Mutating an antibody Fv against a bacterial DUF5666 protein

The target was a bacterial protein containing a DUF5666 domain. The modelled site lay mainly on its strands and adjoining loops, a surface crowded with glutamates and interrupted by a few lysines. Every structure and binding outcome described here was predicted computationally, and none was measured.

Target sequence: MKHLIGMLLLAGTVLSASPSIQAGEEFYGTIEKRPEGKVGTWTIGGREVVVTEKTKLEEDEGPLVVGACVEVEYEGDSVEEIETEKPEKCRKGRNPS

Starting Fv: VH: EVQLVESGGGLVQPGRSLRLSCAASGFTFSLYSMHWVRQVPGKGLEWVSGISEDGSSTGYVKSVKGRFTISRDNAKNSLYLQMNSLRAEDTALYYCVKVDILKRSLKLKTSWGQGTLVTVSS VL: DIQMTQSPSTLSASVGDRVTITCRASQSIRSLLAWYQQKPGKAPKFLIYKASNLGRGTPSRFSGSGDGTEFSLTISSLQPDDFATYYCLEYFQLPWTFGQGTKVEIK

Folding the sequences together gives this model.
């Protein structure tokens, strides 16, 4: 896992990931609340999600506004990415598992 | 909206230099690895070079190693390719590519500019 | 370095046909393969990641399969919009390697 992550980014440079990376670290939810800017606590699918300057925001399925369906992915304890998704992915704002 | 605008291409003689630039907007530039991909006439796509988010790690295809230097300026949201000792086989359309690879899911997404044409000819 | 062998180089088909394009890697790349579509005069368009996962906006007639060294892209019912050149890309290790491309020509 650690070597694979480094190989995927730039295969000639291996980056190690922490063994604290856990299964089920992604979930789908509707944005219920967010700060005016990027950084701060967002409420997504009833969960508080801490967004920092290092958080990736991806808007391929539309803008990251209140009411949008998103996927939240973690790396360890921090949010790696929040990405807009098709509304059907957010049925009741739960993880699909 | 992600935008990647390449510039700096042109017609040059073999042995000369060019510097390509890519201006990025619509995303947090410093969070993504950035890459150059070229398309040589009569051939398909070729990955040329890549640079990590903070610029600490770089990679090159063998045919350009030692002649090309990739760099980035995160304060200016810009990617660069310094191309020295240009050869006829370097003639191609050069694309700036934003790469997103997620560490857990291994999902890959790429966004591409329109390309800038480099012609190396006597 | 990984070599990617894509076949066929050119494929002629009619609208409605089922079309399959293959890529073979010289060593295992697990499932870390992407597919791209390129139309003349345009940048490549991302279609599929991790061998089988459709990217955003990729029509459902596209599907991908494979793991290890053997991969395929299938268009279940070819449409006029699918005239293009298709490339596979391994992103398992640097240097990243594209296949040579498959030009799909509509009869």
């Amino acid at each position: 896992m650690k070597h694979l992550i480094g190989m995927l980014l730039l295969a000639g440079t291996v980056l190690s990931a922490s063994p604290s990376i856990q299964a089920g670290e992604e979930f789908y939810g509707t944005i219920e609340k967010r700060p005016e800017g990027k950084v701060g606590t967002w409420t997504i699918g009833g969960r508080e999600v801490v967004v920092t300057e290092k958080t990736k925001l991806e808007e391929d399925e539309g803008p990251l506004v209140v009411g949008a369906c998103v996927e939240v992915e973690y790396e360890g304890d921090s949010v790696e990415e929040i990405e807009t998704e098709k509304p059907e992915k957010c049925r009741k704002g739960r993880n699909p598992s | 909206e992600v935008q990647l605008v390449e510039s700096g291409g042109g017609l040059v003689q073999p042995g000369r230099s060019l510097r390509l630039s890519c201006a990025a907007s619509g995303f947090t530039f410093s969070l993504y690895s950035m890459h150059w991909v070229r398309q040589v006439p009569g051939k398909g796509l070729e990955w040329v070079s890549g640079i990590s988010e903070d610029g600490s790690s770089t990679g090159y295809v063998k045919s350009v190693k030692g002649r090309f230097t990739i760099s980035r300026d995160n304060a200016k949201n810009s990617l660069y390719l310094q191309m020295n000792s240009l050869r006829a086989e370097d003639t191609a359309l050069y694309y700036c590519v934003k790469v997103d690879i997620l560490k857990r899911s291994l999902k890959l997404k790429t966004s591409w500019g329109q390309g800038t044409l480099v012609t190396v000819s006597s | 370095d990984i070599q990617m062998t894509q076949s066929p180089s050119t494929l002629s088909a009619s609208v409605g046909d089922r079309v399959t394009i293959t890529c073979r890697a010289s060593q295992s790349i697990r499932s870390l393969l992407a597919w791209y579509q390129q139309k003349p005069g345009k940048a490549p368009k991302f279609l599929i990641y991790k061998a089988s996962n459709l990217g955003r906006g990729t029509p459902s007639r596209f599907s991908g399969s494979g793991d290890g060294t053997e991969f395929s892209l299938t268009i279940s019912s070819l449409q006029p919009d699918d005239f293009a050149t298709y490339y596979c890309l391994e992103y398992f290790q640097l240097p990243w390697t594209f296949g040579q491309g498959t030009k799909v020509e509509i009869k």

Numbering is sequential along each chain. Binder residues are marked VH or VL, and unmarked residues belong to the target. In the starting model, CDR-H3 lay across the acidic strands, CDR-H1 covered K54, K56 and E58, and CDR-L2 reached the loop at D60 and E61. Each step was made on the working design, the best one so far, and compared with it.

1. With VH K103N/S105D, the Fv was predicted to rank far below the starting design as a binder. In CDR-H3, VH K103 had formed a salt bridge with E75 and a backbone hydrogen bond to E80, while VH S105 had grazed E73. The variant could not be placed reliably. Removing a positive charge and adding a negative one probably suited this acidic patch poorly.

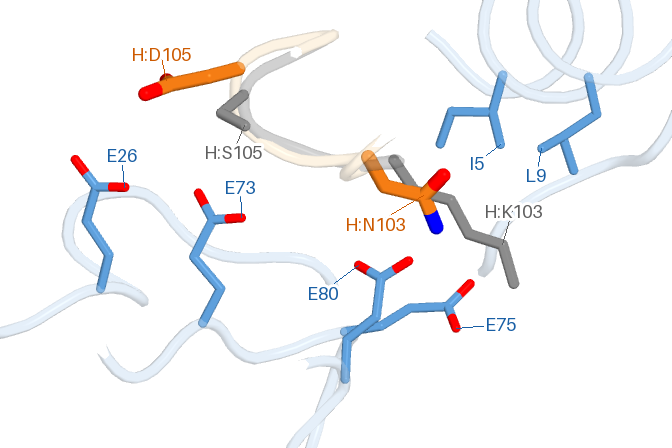
VH K103N/S105D overlaid on the earlier pose near E73, E75 and E80, with old side chains gray, new ones orange and target residues blue. Only one of the repeated predictions is pictured each time, with dashes for its possible hydrogen bonds; the text goes by what most predictions agree on, which may be fewer bonds.

2. The change to VH K109R and VL L32H loosened the predicted hold on the target. VH K109 in CDR-H3 had formed salt bridges with E58, D60, E81 and E83; in a shifted pose, arginine kept only E81 and E83. The charge was unchanged, so the bulkier guanidinium may have fitted the cluster less well. VL L32H also gave up a faint CDR-L1 contact with L8.

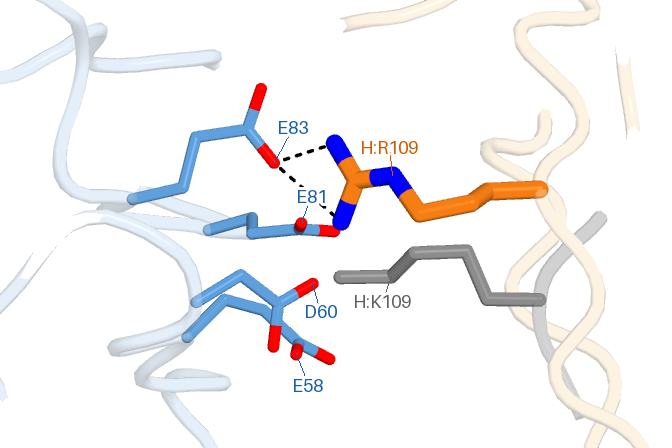
VH K109R with E58, D60, E81 and E83.

3. According to the prediction, the VH S52F/K103P variant bound worse than the working design. VH S52 in CDR-H2 had only brushed L10, whereas VH K103 had engaged E75 and E80. Proline has no charge or backbone NH and restricts the loop, a plausible cost, although no dependable pose emerged to show it.

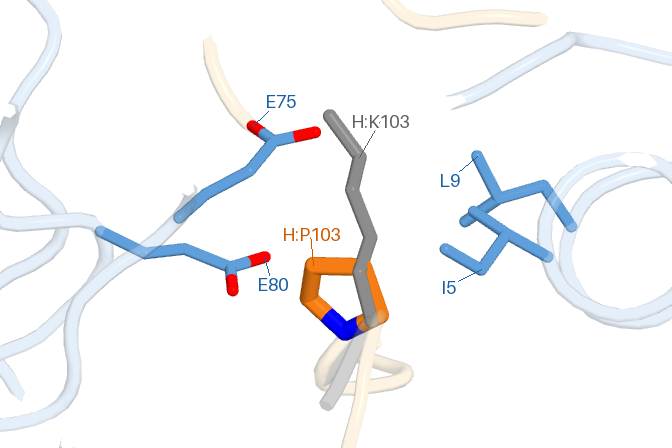
VH K103P overlaid on the earlier pose, with I5, L9, E75 and E80.

4. The predicted consequence of VH I101L with VL L94F was strengthened binding, and this became the working design. VH I101 had rested against L8; after a shift in pose, the leucine only skimmed K56 and E80. VL position 94 in CDR-L3 had no persistent target contact before or after. These contacts did not explain the gain.

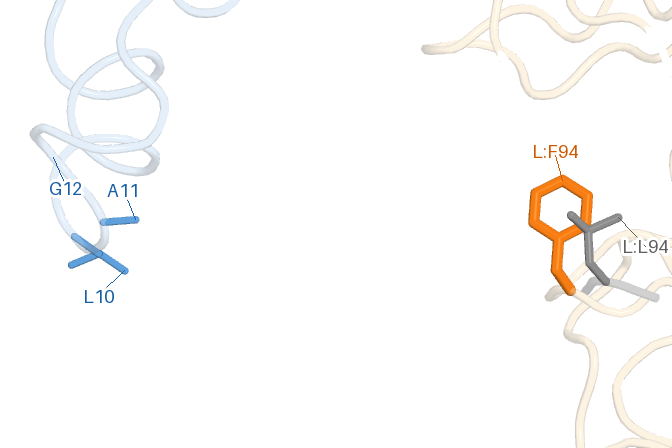
VL L94F with L10, A11 and G12.

5. With VH L102N/K103I, the Fv was expected to rank far below the working design. VH L102 had lain against E73, E80 and E81, next to the salt bridge from VH K103 to E75. The variant had no trustworthy pose. Glutamates offer methylene groups as well as charge, and these mutations probably sacrificed both nonpolar packing and charge pairing.

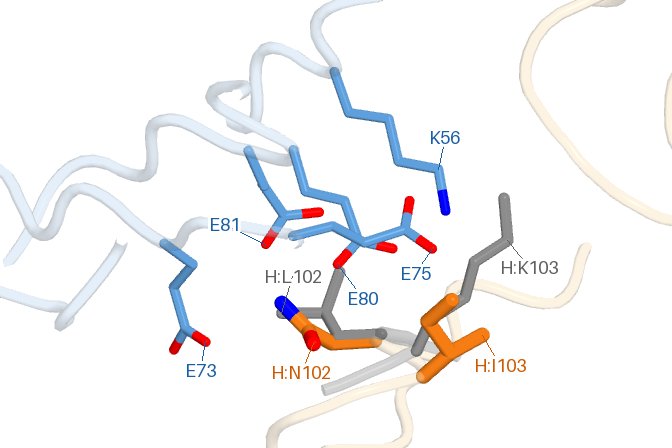
VH L102N/K103I overlaid on the earlier pose, with E73, E75, E80 and E81.

6. Introducing VH L31P/Y32Q/R104S made the modelled hold far looser. In CDR-H1, VH L31 had covered K54 and K56, and VH Y32 had leaned on K56 and E58, hydrogen bonding to the latter. VH R104 in CDR-H3 had paired with E26. With the variant's placement uncertain, the loss could not be assigned to any one mutation.

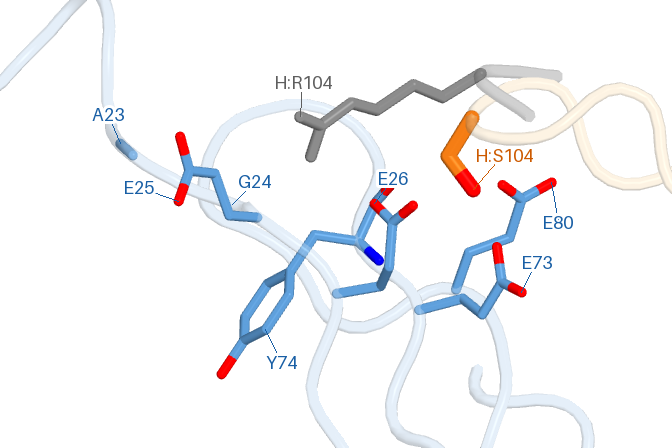
VH R104S overlaid on the earlier pose, with E25, E26 and E73.

7. The VH L101F/K107H variant was predicted to bind far worse than the working design. The phenylalanine stayed as peripheral as the leucine. VH K107 had formed salt bridges with E71 and E83, but histidine, mostly uncharged at neutral pH, scarcely reached E71 and E73. The pose shifted, and although VH R104 now lay against E75, VH K103 lost its packing on E75 and E80 and its backbone hydrogen bond. The missing charge seemed the likelier cause.

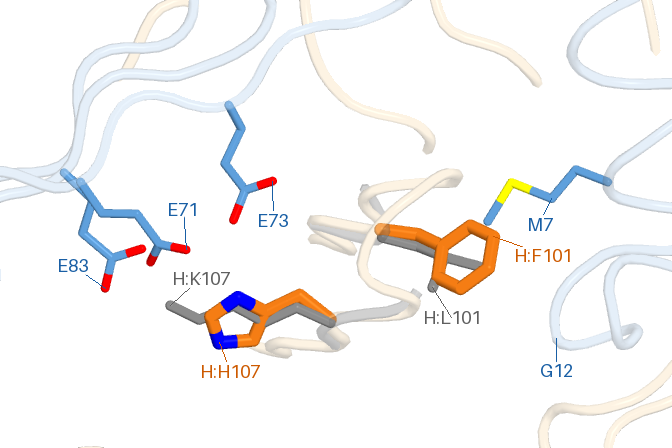
VH L101F/K107H with E71, E73 and E83, the old binder overlaid on the new pose.

8. The computed consequence of VH L31I/Y32W/L102N was greatly weakened binding. The mutations reshaped the CDR-H1 side chains over K54, K56 and E58 and again put a polar amide where leucine had met E73, E80 and E81. No reliable pose resulted. Sharing VH L102N with step 5 made it a suspect, though neither step isolated it.

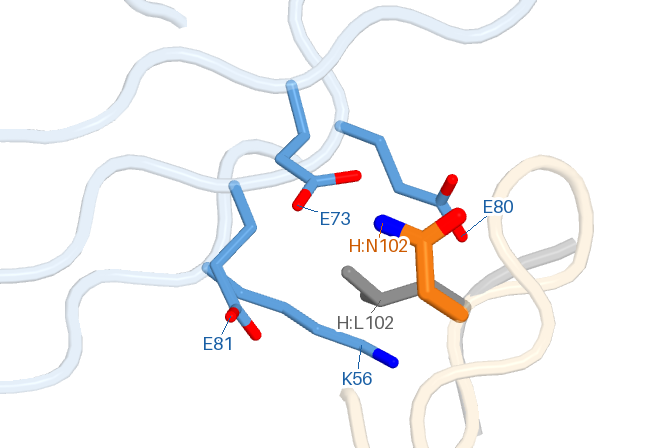
VH L102N overlaid on the earlier pose, with K56, E73, E80 and E81.

9. With VH L31K/K103R, predicted binding fell far below that of the working design, and the pose was left uncertain. A lysine where VH L31 had rested on K54 and K56 could have been repelled by them. Arginine kept the charge of VH K103, but perhaps not its fit against E75 and E80.

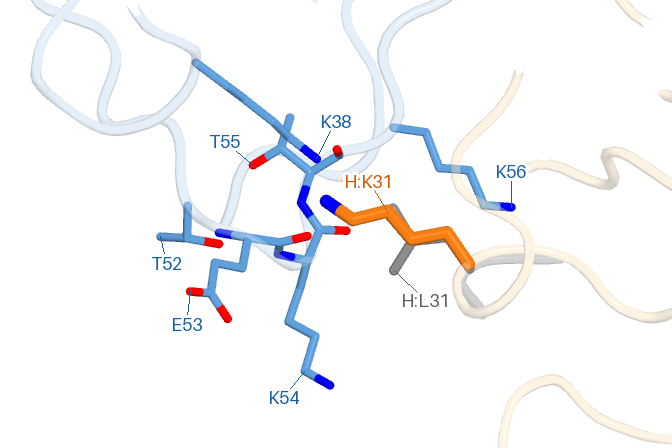
VH L31K overlaid on the earlier pose, with E53, K54 and K56.

10. The change to VH Y32H/L102K and VL R56H left the predicted hold far looser. VH H32 kept K56 but lost E58. VH K102 found salt bridges with E71 and E83 and stayed on E81, but left E73 and E80. In CDR-L2, VL H56 replaced a salt bridge to E61 with hydrogen bonds to E61 and the D60 backbone. As the pose moved, VH K103 let go of E80 and VH S105 lost a hydrogen bond to E73. The new salt bridges apparently could not compensate for an unseated loop.

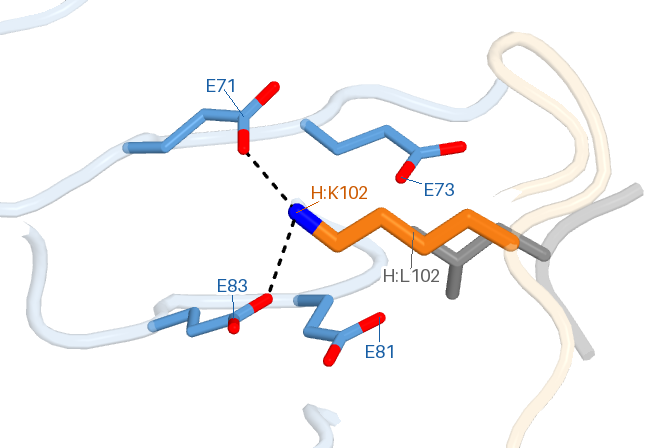
VH L102K with E71, E73, E81 and E83, the old binder overlaid on the new pose.

11. According to the prediction, VH D100G/K107I bound far worse than the working design. VH D100 had paired with K56, though close to the like charges of E58 and E81, and VH K107 had paired with E71 and E83. Neither replacement could form a salt bridge, and glycine may have made CDR-H3 more flexible. The variant's position on the target was unresolved.

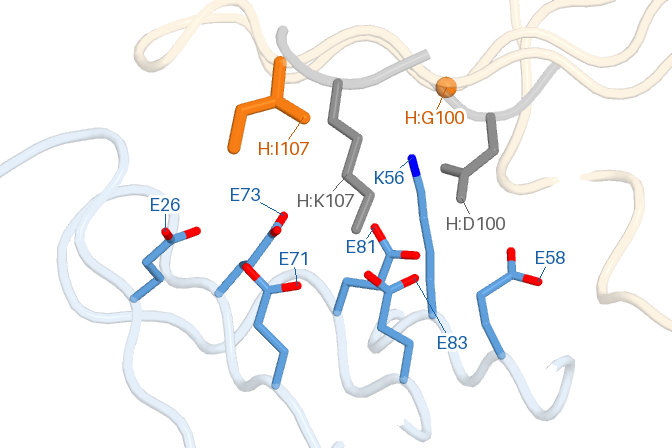
VH D100G/K107I with K56, E58, E71, E81 and E83.

12. The predicted consequence of VH Y32L/D100N/L102W was much weaker binding. Leucine lacked the hydroxyl that VH Y32 could offer E58, asparagine removed the charge facing K56, and tryptophan added bulk over E73, E80 and E81. Without a credible pose, their effects could not be separated.

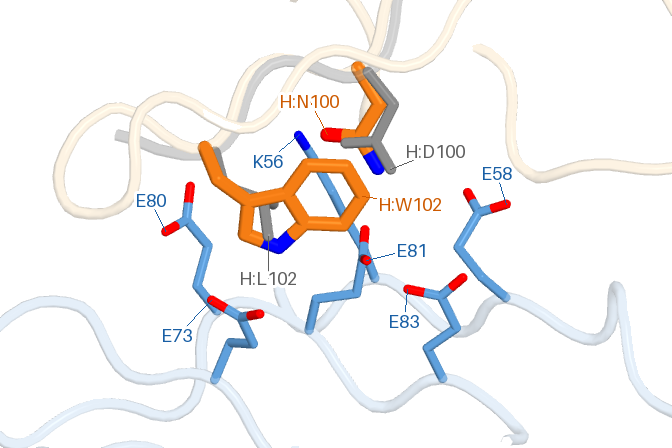
VH D100N/L102W overlaid on the earlier pose, with K56, E73, E80 and E81.

13. With VH R104Q and VL R56L, the Fv ranked far below the working design in predicted binding. VH R104 had touched E25 and paired with E26; in a shifted pose, glutamine lay on E75 and hydrogen bonded to the G76 backbone. VL L56 still met E61 but lost the salt bridge and the contact with D60. Leaving that acidic loop without a polar partner at this position may have contributed.

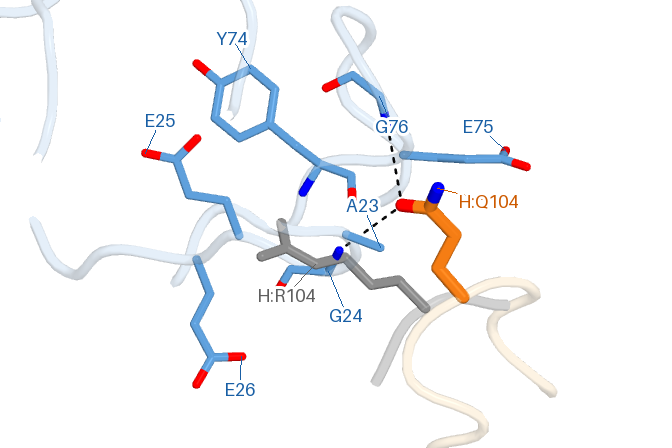
VH R104Q with E25, E26, E75 and G76.

14. Introducing VH Y32I/L102F/R104Q greatly loosened the modelled hold. The Fv adopted a different pose, with VH I32 away from K56 and E58 and just grazing E75. VH F102 kept E73 but exchanged E80 and E81 for G24 and E26, while VH Q104 made a backbone hydrogen bond to E26. The new side chains probably did not fit the original arrangement.

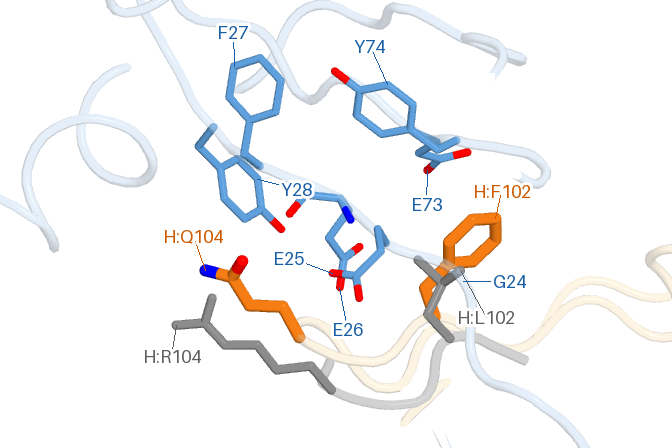
VH L102F/R104Q with G24, E26 and E73, the old binder overlaid on the new pose.

15. The variant carrying VH D100N and VL W96F was predicted to bind better and became the working design. Aspartate had paired with K56 at the price of sitting near E58 and E81. Asparagine, a neutral donor and acceptor, hydrogen bonded to both K56 and E81. The pose shifted, and VH K103 lost its packing on E80. VL position 96 in CDR-L3 had no lasting target contact either way, so relief of repulsion was the more natural explanation, though not an isolated one. In step 12, the accompanying mutations had presumably masked any such benefit.

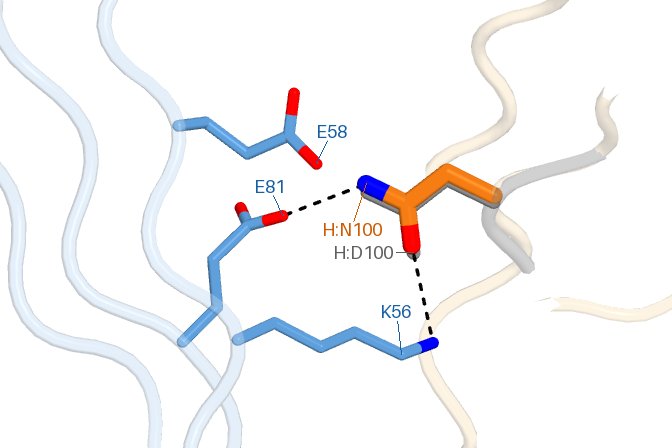
VH D100N with K56, E58 and E81, the old binder overlaid on the new pose.

16. The computed consequence of VH L102I with VL Y91T was sharply weakened binding. Isoleucine kept E80 and E81 but lost E73. In the shifted pose, VH S105 lost its hydrogen bond to E73 and VH K109 its salt bridges to E58 and D60, although VH K107 gained one with E73 and VH Y32 gained packing on E58. Branching nearer the backbone may have reseated the loop. VL position 91 made no stable target contact, but an indirect effect remained possible.

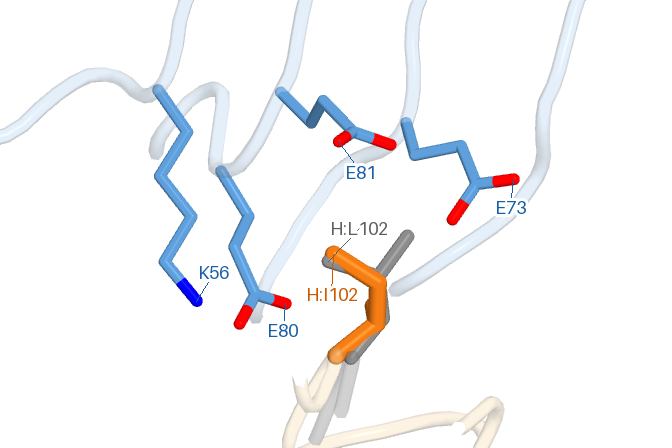
VH L102I with K56, E73, E80 and E81.

17. With VH N100E/L102I and VL F92L, the Fv was expected to bind far less well than the working design. Glutamate returned a negative charge to where VH N100 had bonded to K56 and E81, probably restoring repulsion, and isoleucine again replaced the leucine over E73, E80 and E81. VL F92 in CDR-L3 had only brushed G6. The variant could not be positioned with confidence.

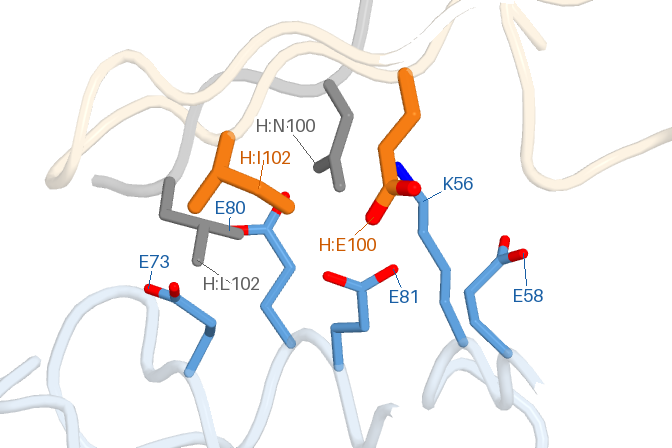
VH N100E/L102I with K56, E58, E73, E80 and E81.

18. The change to VH T28Q/R104V and VL R56H tightened the predicted hold and was kept. In CDR-H1, VH T28 had hardly reached K38, whereas the longer glutamine hydrogen bonded to it. VH R104 had by then only rested on A23, and valine settled against E75. VL H56 traded salt bridges with D60 and E61 for hydrogen bonds to E61 and E83, lying against all of them. With the shift in pose, VH K103 regained its packing on E80 and VL F92 met L15. The credit could not be divided, and VL R56H had also been part of the losing step 10.

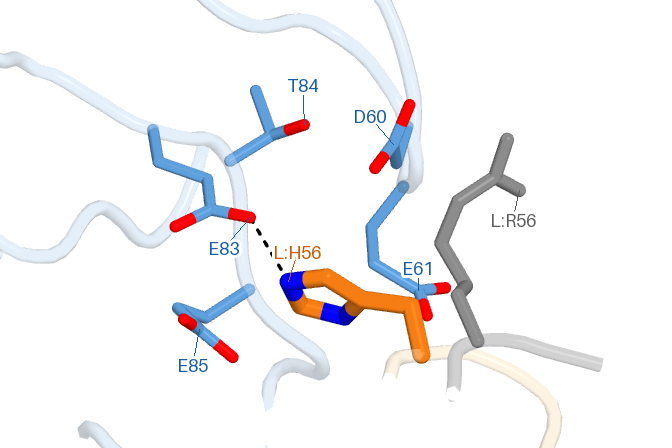
VL R56H with D60, E61, E83, T84 and E85.

The best design came from step 18 and carried VH T28Q/D100N/I101L/R104V and VL R56H/L94F/W96F. It was predicted to bind far better than the start, with a confidently modelled interface in which VL F94 now rested on L4.

Final Fv: VH: EVQLVESGGGLVQPGRSLRLSCAASGFQFSLYSMHWVRQVPGKGLEWVSGISEDGSSTGYVKSVKGRFTISRDNAKNSLYLQMNSLRAEDTALYYCVKVNLLKVSLKLKTSWGQGTLVTVSS VL: DIQMTQSPSTLSASVGDRVTITCRASQSIRSLLAWYQQKPGKAPKFLIYKASNLGHGTPSRFSGSGDGTEFSLTISSLQPDDFATYYCLEYFQFPFTFGQGTKVEIK

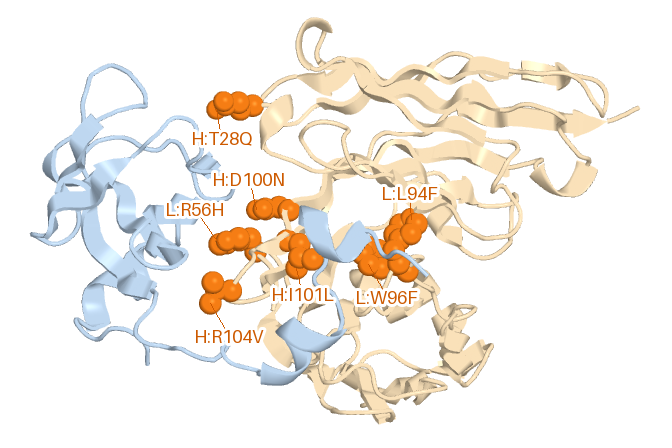
The whole final complex, with the target pale blue, the binder pale orange and side chains that differ from the start as orange spheres.

The predictions favored a CDR-H3 that met the acidic strands with well-placed lysines: VH K103 at E75, with its backbone bonded to E80, VH K107 at E71 and E83, and VH K109 at E58, D60 and E83. The untested VH K98 also paired with E58. Among these charges, they favored leucine at VH 102 across E73, E80 and E81, a neutral amide at VH 100 between K56 and E81, and serine at VH 105 bonded to E73. In CDR-H1, VH L31 and VH Y32 covered K54, K56 and E58. At the edges, the best model used hydrogen bonding from VH Q28 and VL H56, and nonpolar packing from VH V104, VL F92 and VL F94.

The predictions argued against acidic side chains beside the glutamates, against exchanging the tested CDR-H3 lysines even for arginine, and against replacing VH L31, VH Y32 or VH L102, even with similar residues. Because mutations always came in combination, each of these preferences remained an inference. Overall, positive charge appeared to help only where it left the loop's packing and hydrogen bonds intact.